A phenylalanine on one strand of the target, a DUF2187 domain-containing protein from Bacillales, lies between two helices of an 80-residue minibinder. All structures here are computed models, and the binding outcomes are predictions drawn from them, not measurements.

Target: MFHIGDCVVFACDGARGIVLEVNDHSCHVLWEDRFVSWEKKELLTIDEELTKRQTIRVSSNVNHPL

Starting binder: SIAEEIVEKLRELVRELYRNGGSPEELAEAVYSILGKYIPEQIIIDHINNFEYILELEDDEEFERKLDRILIKIEAQLEQ

The two are predicted to dock like this:
């Protein structure tokens, strides 16, 4: 269910990051504090508000030909 | 617990290198020696790189906060 570019939160300390790579059991994540690590998917939650805001902003910025 | 003992050993190691200096090779060897039988090498490499980054910090308080964040991730990996 995780994809490259997903905004995620680490369950253990609330750190936020962006998914760089997805394997069967883990994600490679670039964290806001400049760390990089592989973390088990069970310890990650997709940040739905950031994902939703990114989706909404993309829709709002589309040039709609009339 | 074993995870807590390993994490505290790493904390002391990284603190010592922060105070006294050390080569990247010295750091990598020591970290792998502590973690190598518990955590796959490809995962350990990221932790070594993260430690190298914080060893260059001049602010001791920032160093301690960031050290804690790396160690929380390592502890989670050890408790599986």
């Amino acid at each position: 269910m995780f994809h490259i570019g997903d905004c995620v939160v680490f369950a253990c300390d609330g750190a936020r990051g962006i998914v760089l790579e997805v394997n069967d059991h883990s994600c490679h994540v670039l964290w806001e504090d400049r760390f990089v690590s592989w973390e088990k998917k069970e310890l990650l939650t997709i940040d739905e508000e950031l994902t939703k805001r990114q989706t909404i902003r993309v829709s709002s910025n589309v040039n709609h030909p009339l | 617990s074993i995870a807590e003992e390993i994490v505290e050993k790493l904390r002391e190691l990284v603190r010592e290198l922060y105070r006294n200096g050390g080569s990247p090779e010295e750091l990598a060897e020591a970290v792998y020696s502590i973690l190598g039988k518990y955590i796959p090498e490809q995962i350990i490499i990221d932790h070594i790189n993260n430690f190298e980054y914080i060893l260059e910090l001049e602010d001791d308080e920032e160093f301690e906060r960031k050290l804690d964040r790396i160690l929380i991730k390592i502890e989670a990996q050890l408790e599986q």

That residue, target Phe35, meets Asn50, Tyr53 and Ile54 of binder helix 3 and Lys66, Arg69 and Ile70 of helix 4. Each trial is built on and compared with the reference, the best design so far, initially the starting binder.

## Trial 1: Helix 1

The binder with Glu12Asn is expected to bind about as avidly as the reference. Neither side chain makes lasting contact with the target, and the replacement is not kept.

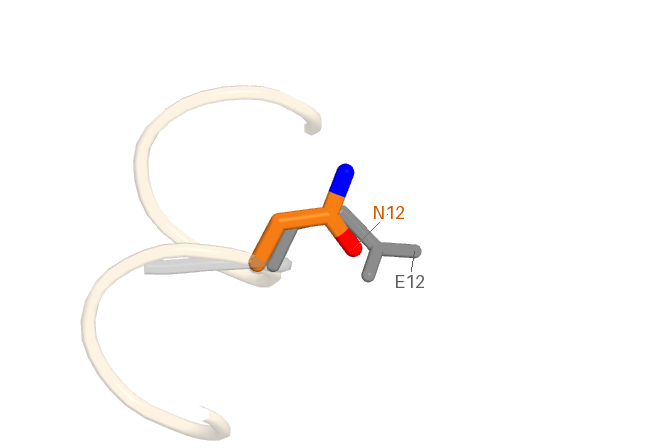
Glu12Asn, with the old side chain gray and the new one orange; target residues, blue in other close-ups, are too distant to appear. The close-ups each come from a single predicted structure, whose polar contacts are dashed; a bond that most other predictions lack is treated as absent in the text.

## Trial 2: Two basic residues

Arg69Thr/Lys73Arg is predicted to associate less readily than the reference and is dropped. Thr69 still touches target Phe35 but loses the salt bridge to Asp33. Arg73 pairs with target Asp13 and Asp33 but gives up lysine's contact with Glu39. Either loss could matter.

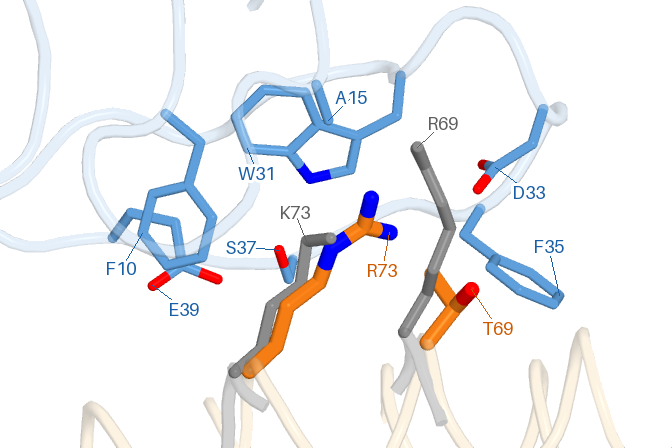
Arg69Thr/Lys73Arg near target Trp31, Asp33, Phe35 and Glu39.

## Trial 3: Both helices and the terminus

According to the prediction, Asn50Asp/Lys73Arg/Gln80Asn makes the binder far worse at holding the target, so the reference stands. No reliable bound arrangement emerges. Binder Asn50 normally hydrogen-bonds to the backbone of target Val36, and burying a charge there may be costly, though this trial cannot assign blame.

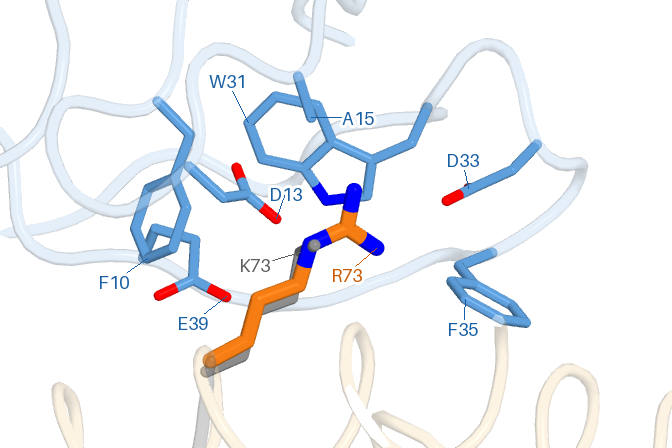
Lys73Arg, overlaid on the reference pose, near target Phe10, Asp13 and Trp31.

## Trial 4: Rings on helix 3

With His47Phe/Tyr53Phe, the binder's predicted grip roughly matches the reference, and neither replacement is kept. Either ring at position 47 only grazes target Ser37. Phe53, lacking tyrosine's hydroxyl, loses contact with target Arg34 but stays against Phe35.

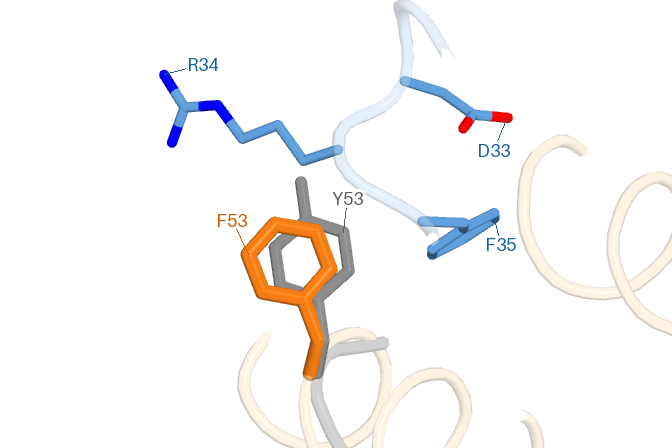
Tyr53Phe beside target Asp33, Arg34 and Phe35.

## Trial 5: Charge reversal

The Arg69Glu variant is computed to associate less readily than the reference and is set aside. Contact with target Phe35 survives, but the salt bridge to Asp33 gives way to neighboring negative charges, which probably repel.

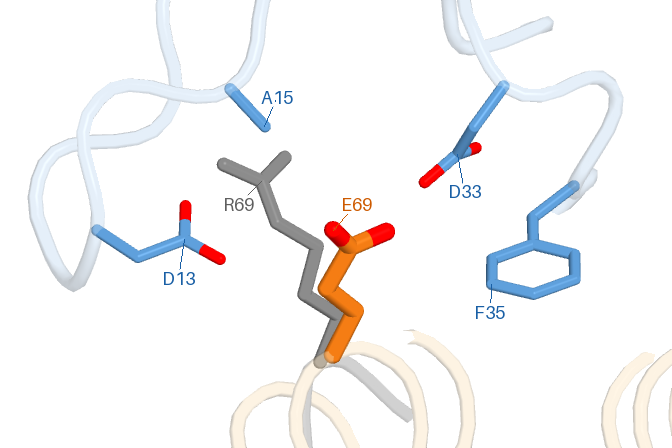
Arg69Glu near target Asp13, Asp33 and Phe35.

## Trial 6: Leucine and arginine

In the model, Arg69Leu/Lys73Arg leaves the binder about as good at holding the target, and the reference stays. Leu69 rests against target Asp33 and Phe35, while Arg73 again lacks the Glu39 contact. Binder Arg65 takes over the salt bridge to Asp33, which may compensate, along with leucine's nonpolar bulk.

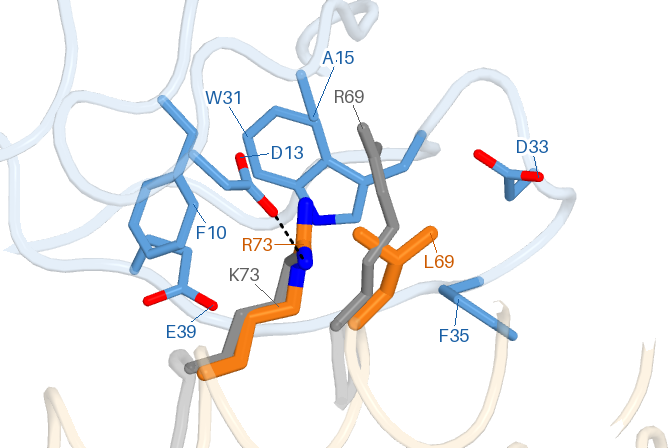
Arg69Leu/Lys73Arg near target Asp13, Trp31, Asp33 and Phe35.

## Trial 7: Methionine on helix 3

The binder with Tyr53Met is expected to bind more avidly and becomes the reference. Met53 touches target Arg34 and Phe35, as tyrosine does, while binder Ile72 loses its packing against target Asp13. These contacts do not explain the gain; perhaps the flexible, nonpolar chain fits Phe35 better than a rigid ring.

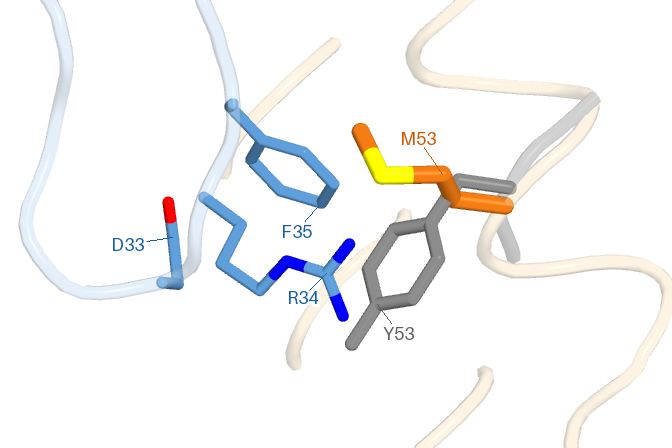
Tyr53Met beside target Asp33, Arg34 and Phe35.

## Trial 8: Positions 42 and 69

Gln42Lys/Arg69Thr is predicted to associate more readily than the reference, and both replacements carry forward. On helix 3, Lys42 reaches target Trp38, where glutamine has no stable contact. Arg69, which in this reference only pairs with target Asp33, yields to a threonine that lies against Phe35. Either new aromatic contact could contribute.

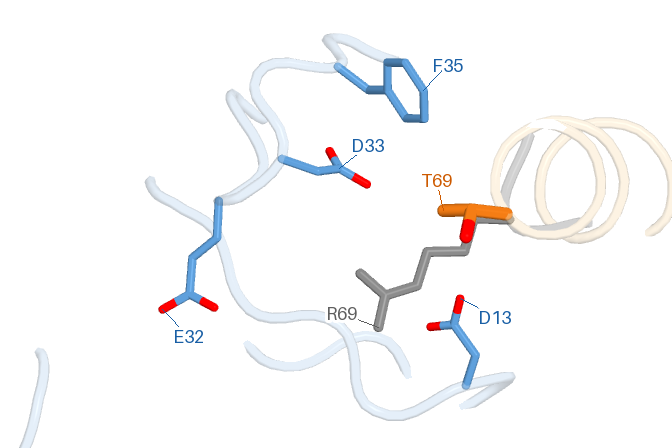
Arg69Thr near target Asp13, Asp33 and Phe35.

## Trial 9: The terminal amide

By the prediction, Gln80Asn makes the binder no better or worse at holding the target, and it is not kept. This loop residue hydrogen-bonds to target Lys40 through its own backbone, so the shorter side chain plausibly changes little.

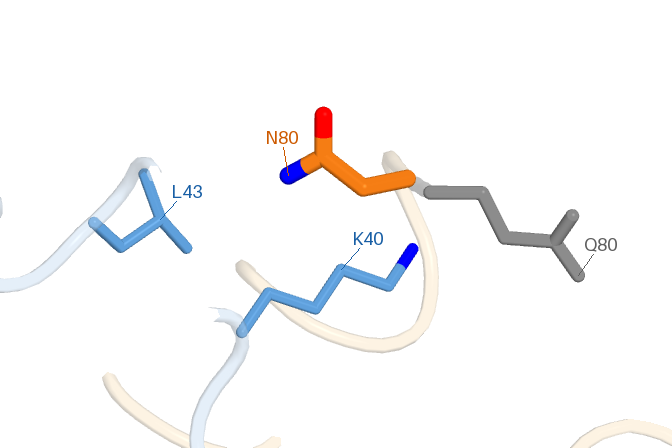
Gln80Asn beside target Lys40 and Leu43.

## Trial 10: Smaller side chains

The Glu12Asn/Ile45Ala/Gln77Gly binder is modeled as binding about as avidly as the reference, which stays. Positions 12 and 45 have no persistent target contact. Gly77, on helix 4, loses glutamine's hydrogen bond to the target Trp38 backbone and only brushes Lys40, while binder Asp46 stops packing against target His28. Both lost contacts appear dispensable here.

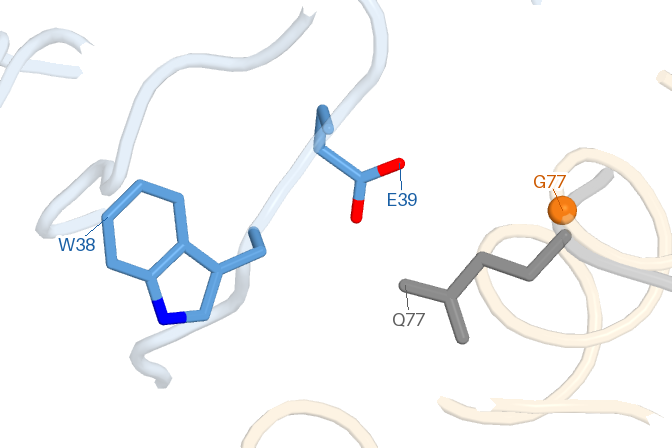
Gln77Gly beside target Trp38 and Glu39.

## Trial 11: Redistributed charges

The Ile43Glu/Ile72Lys/Lys73His variant is computed to associate about as readily as the reference and is not adopted. On helix 3, Glu43 leans on target Trp38 as isoleucine does, and position 72 remains peripheral. His73 preserves contact with target Phe10 and Trp31, adds Ser37 and hydrogen-bonds to Glu39, apparently covering lysine's role.

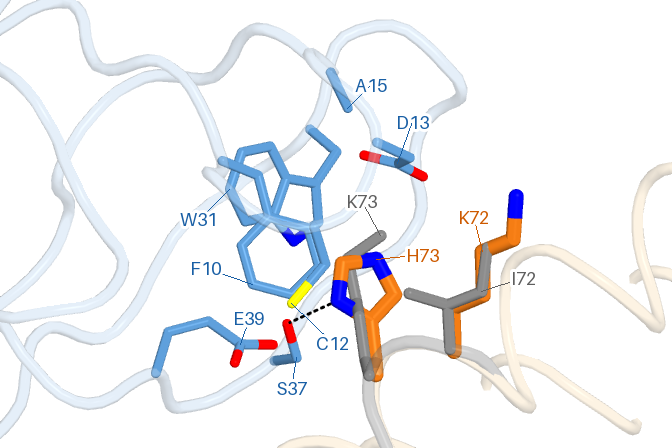
Ile72Lys/Lys73His near target Phe10, Asp13, Trp31 and Glu39.

## Trial 12: Around the central strand

According to the prediction, His47Asn/Asn50Trp/Lys66Arg makes the binder far worse at holding the target, and the reference stands. The variant cannot be placed with confidence. Tryptophan may be too bulky for Asn50's place against target Phe35 and Val36, although the other replacements could contribute.

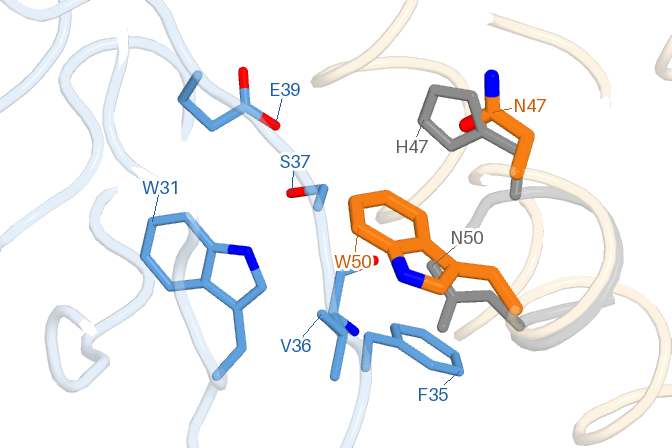
His47Asn/Asn50Trp, overlaid on the reference pose, near target Phe35, Val36 and Ser37.

## Trial 13: Arginine alone

The binder with Lys73Arg is expected to bind less avidly than the reference, so lysine stays. Arg73 retains contact with target Phe10, Trp31 and Glu39 and adds a salt bridge to Asp13, leaving the decline unexplained by contacts. This replacement may also have burdened trials 2, 3 and 6.

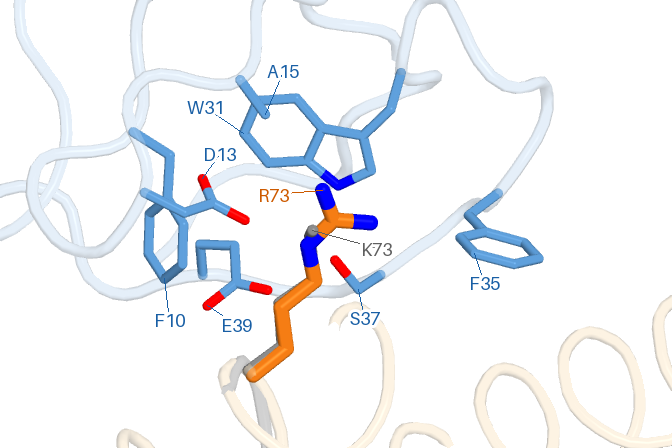
Lys73Arg among target Phe10, Asp13, Trp31 and Glu39.

## Trial 14: Loops and helix 4

Pro40Glu/Gln77Tyr/Gln80Ser is predicted to associate more readily and becomes the reference. Tyr77 trades the hydrogen bond to the target backbone for packing against Trp38 and Lys40. Ser80 keeps its backbone bond to Lys40 and adds side-chain hydrogen bonding and packing there. Binder position 40, in a loop, makes no sustained contact either way. The gain plausibly arises around target Trp38 and Lys40, but no replacement is isolated.

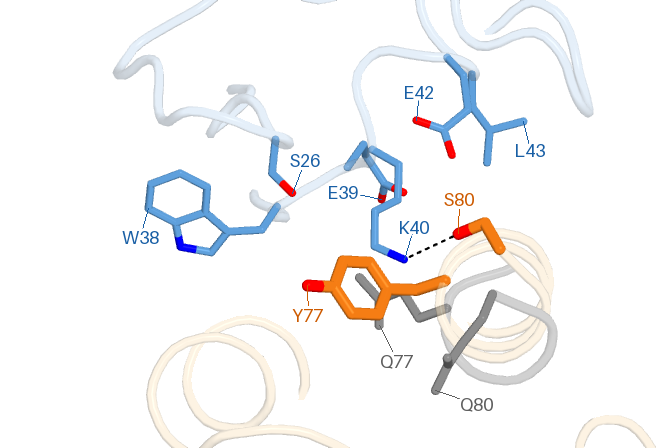
Gln77Tyr/Gln80Ser near target Trp38, Glu39 and Lys40.

## Trial 15: Alanine at position 42

In the model, Lys42Ala leaves the binder holding the target about as well as the reference, and lysine is retained. Contact with target Trp38 disappears at no evident cost, which indirectly points to Thr69 as the likelier source of the gain in trial 8.

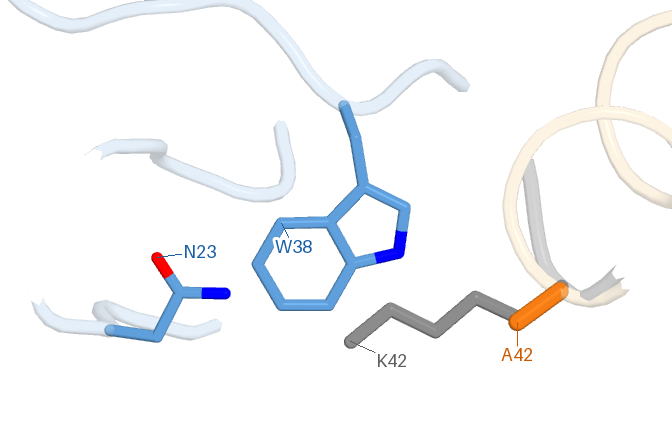
Lys42Ala near target Asn23 and Trp38.

## Trial 16: Two nonpolar replacements

The binder with Asn50Ala/Lys73Phe is expected to bind far less avidly than the reference and is dropped. No dependable complex is found. Ala50 cannot form asparagine's side-chain hydrogen bond to target Val36, and Phe73 offers no polar group to Glu39; either or both may be responsible.

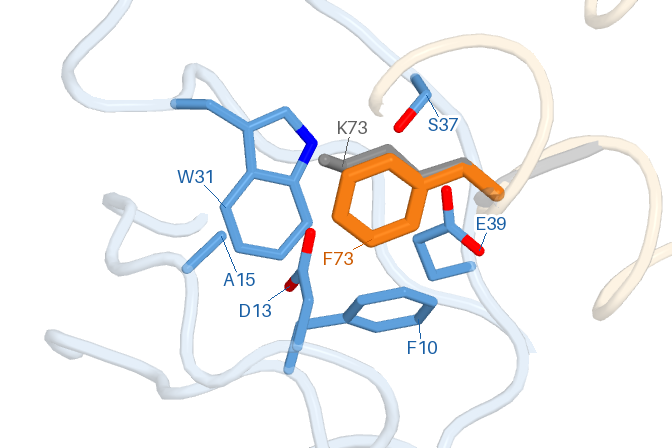
Lys73Phe, overlaid on the reference pose, near target Phe10, Trp31 and Glu39.

## The resulting design

The best design comes from trial 14 and carries Pro40Glu/Gln42Lys/Tyr53Met/Arg69Thr/Gln77Tyr/Gln80Ser. It is predicted to bind far better than the start, with a confidently modeled interface.

Final binder: SIAEEIVEKLRELVRELYRNGGSPEELAEAVYSILGKYIEEKIIIDHINNFEMILELEDDEEFERKLDTILIKIEAYLES

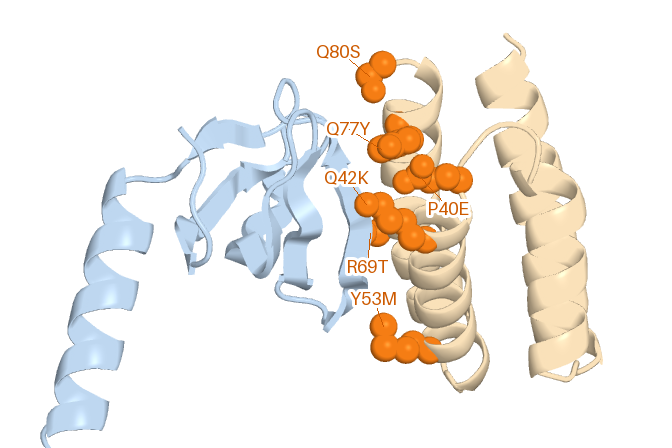
The final complex, with the target pale blue, the binder pale orange and side chains that differ from the start as orange spheres.

## What this target wants

The predictions favor a largely nonpolar cradle for target Phe35, formed by binder Met53, Ile54, Lys66, Thr69 and Ile70. Methionine is preferred to tyrosine at 53, and position 69 needs no salt bridge. Alongside, binder Asn50 hydrogen-bonds to the target Val36 backbone, and Asp46 to target His28.

Against target Phe10, Trp31 and Glu39, the models favor lysine at 73, with histidine tolerated in one combination. Binder Tyr77 and Ser80, introduced together, cover target Trp38 and Lys40, while positions 42 and 43 seem permissive.

The predictions argue against a negative charge at 69, near target Asp33, and against arginine at 73. Above all, they favor keeping Asn50: every variant that replaces it fares far worse, although each also carries other replacements.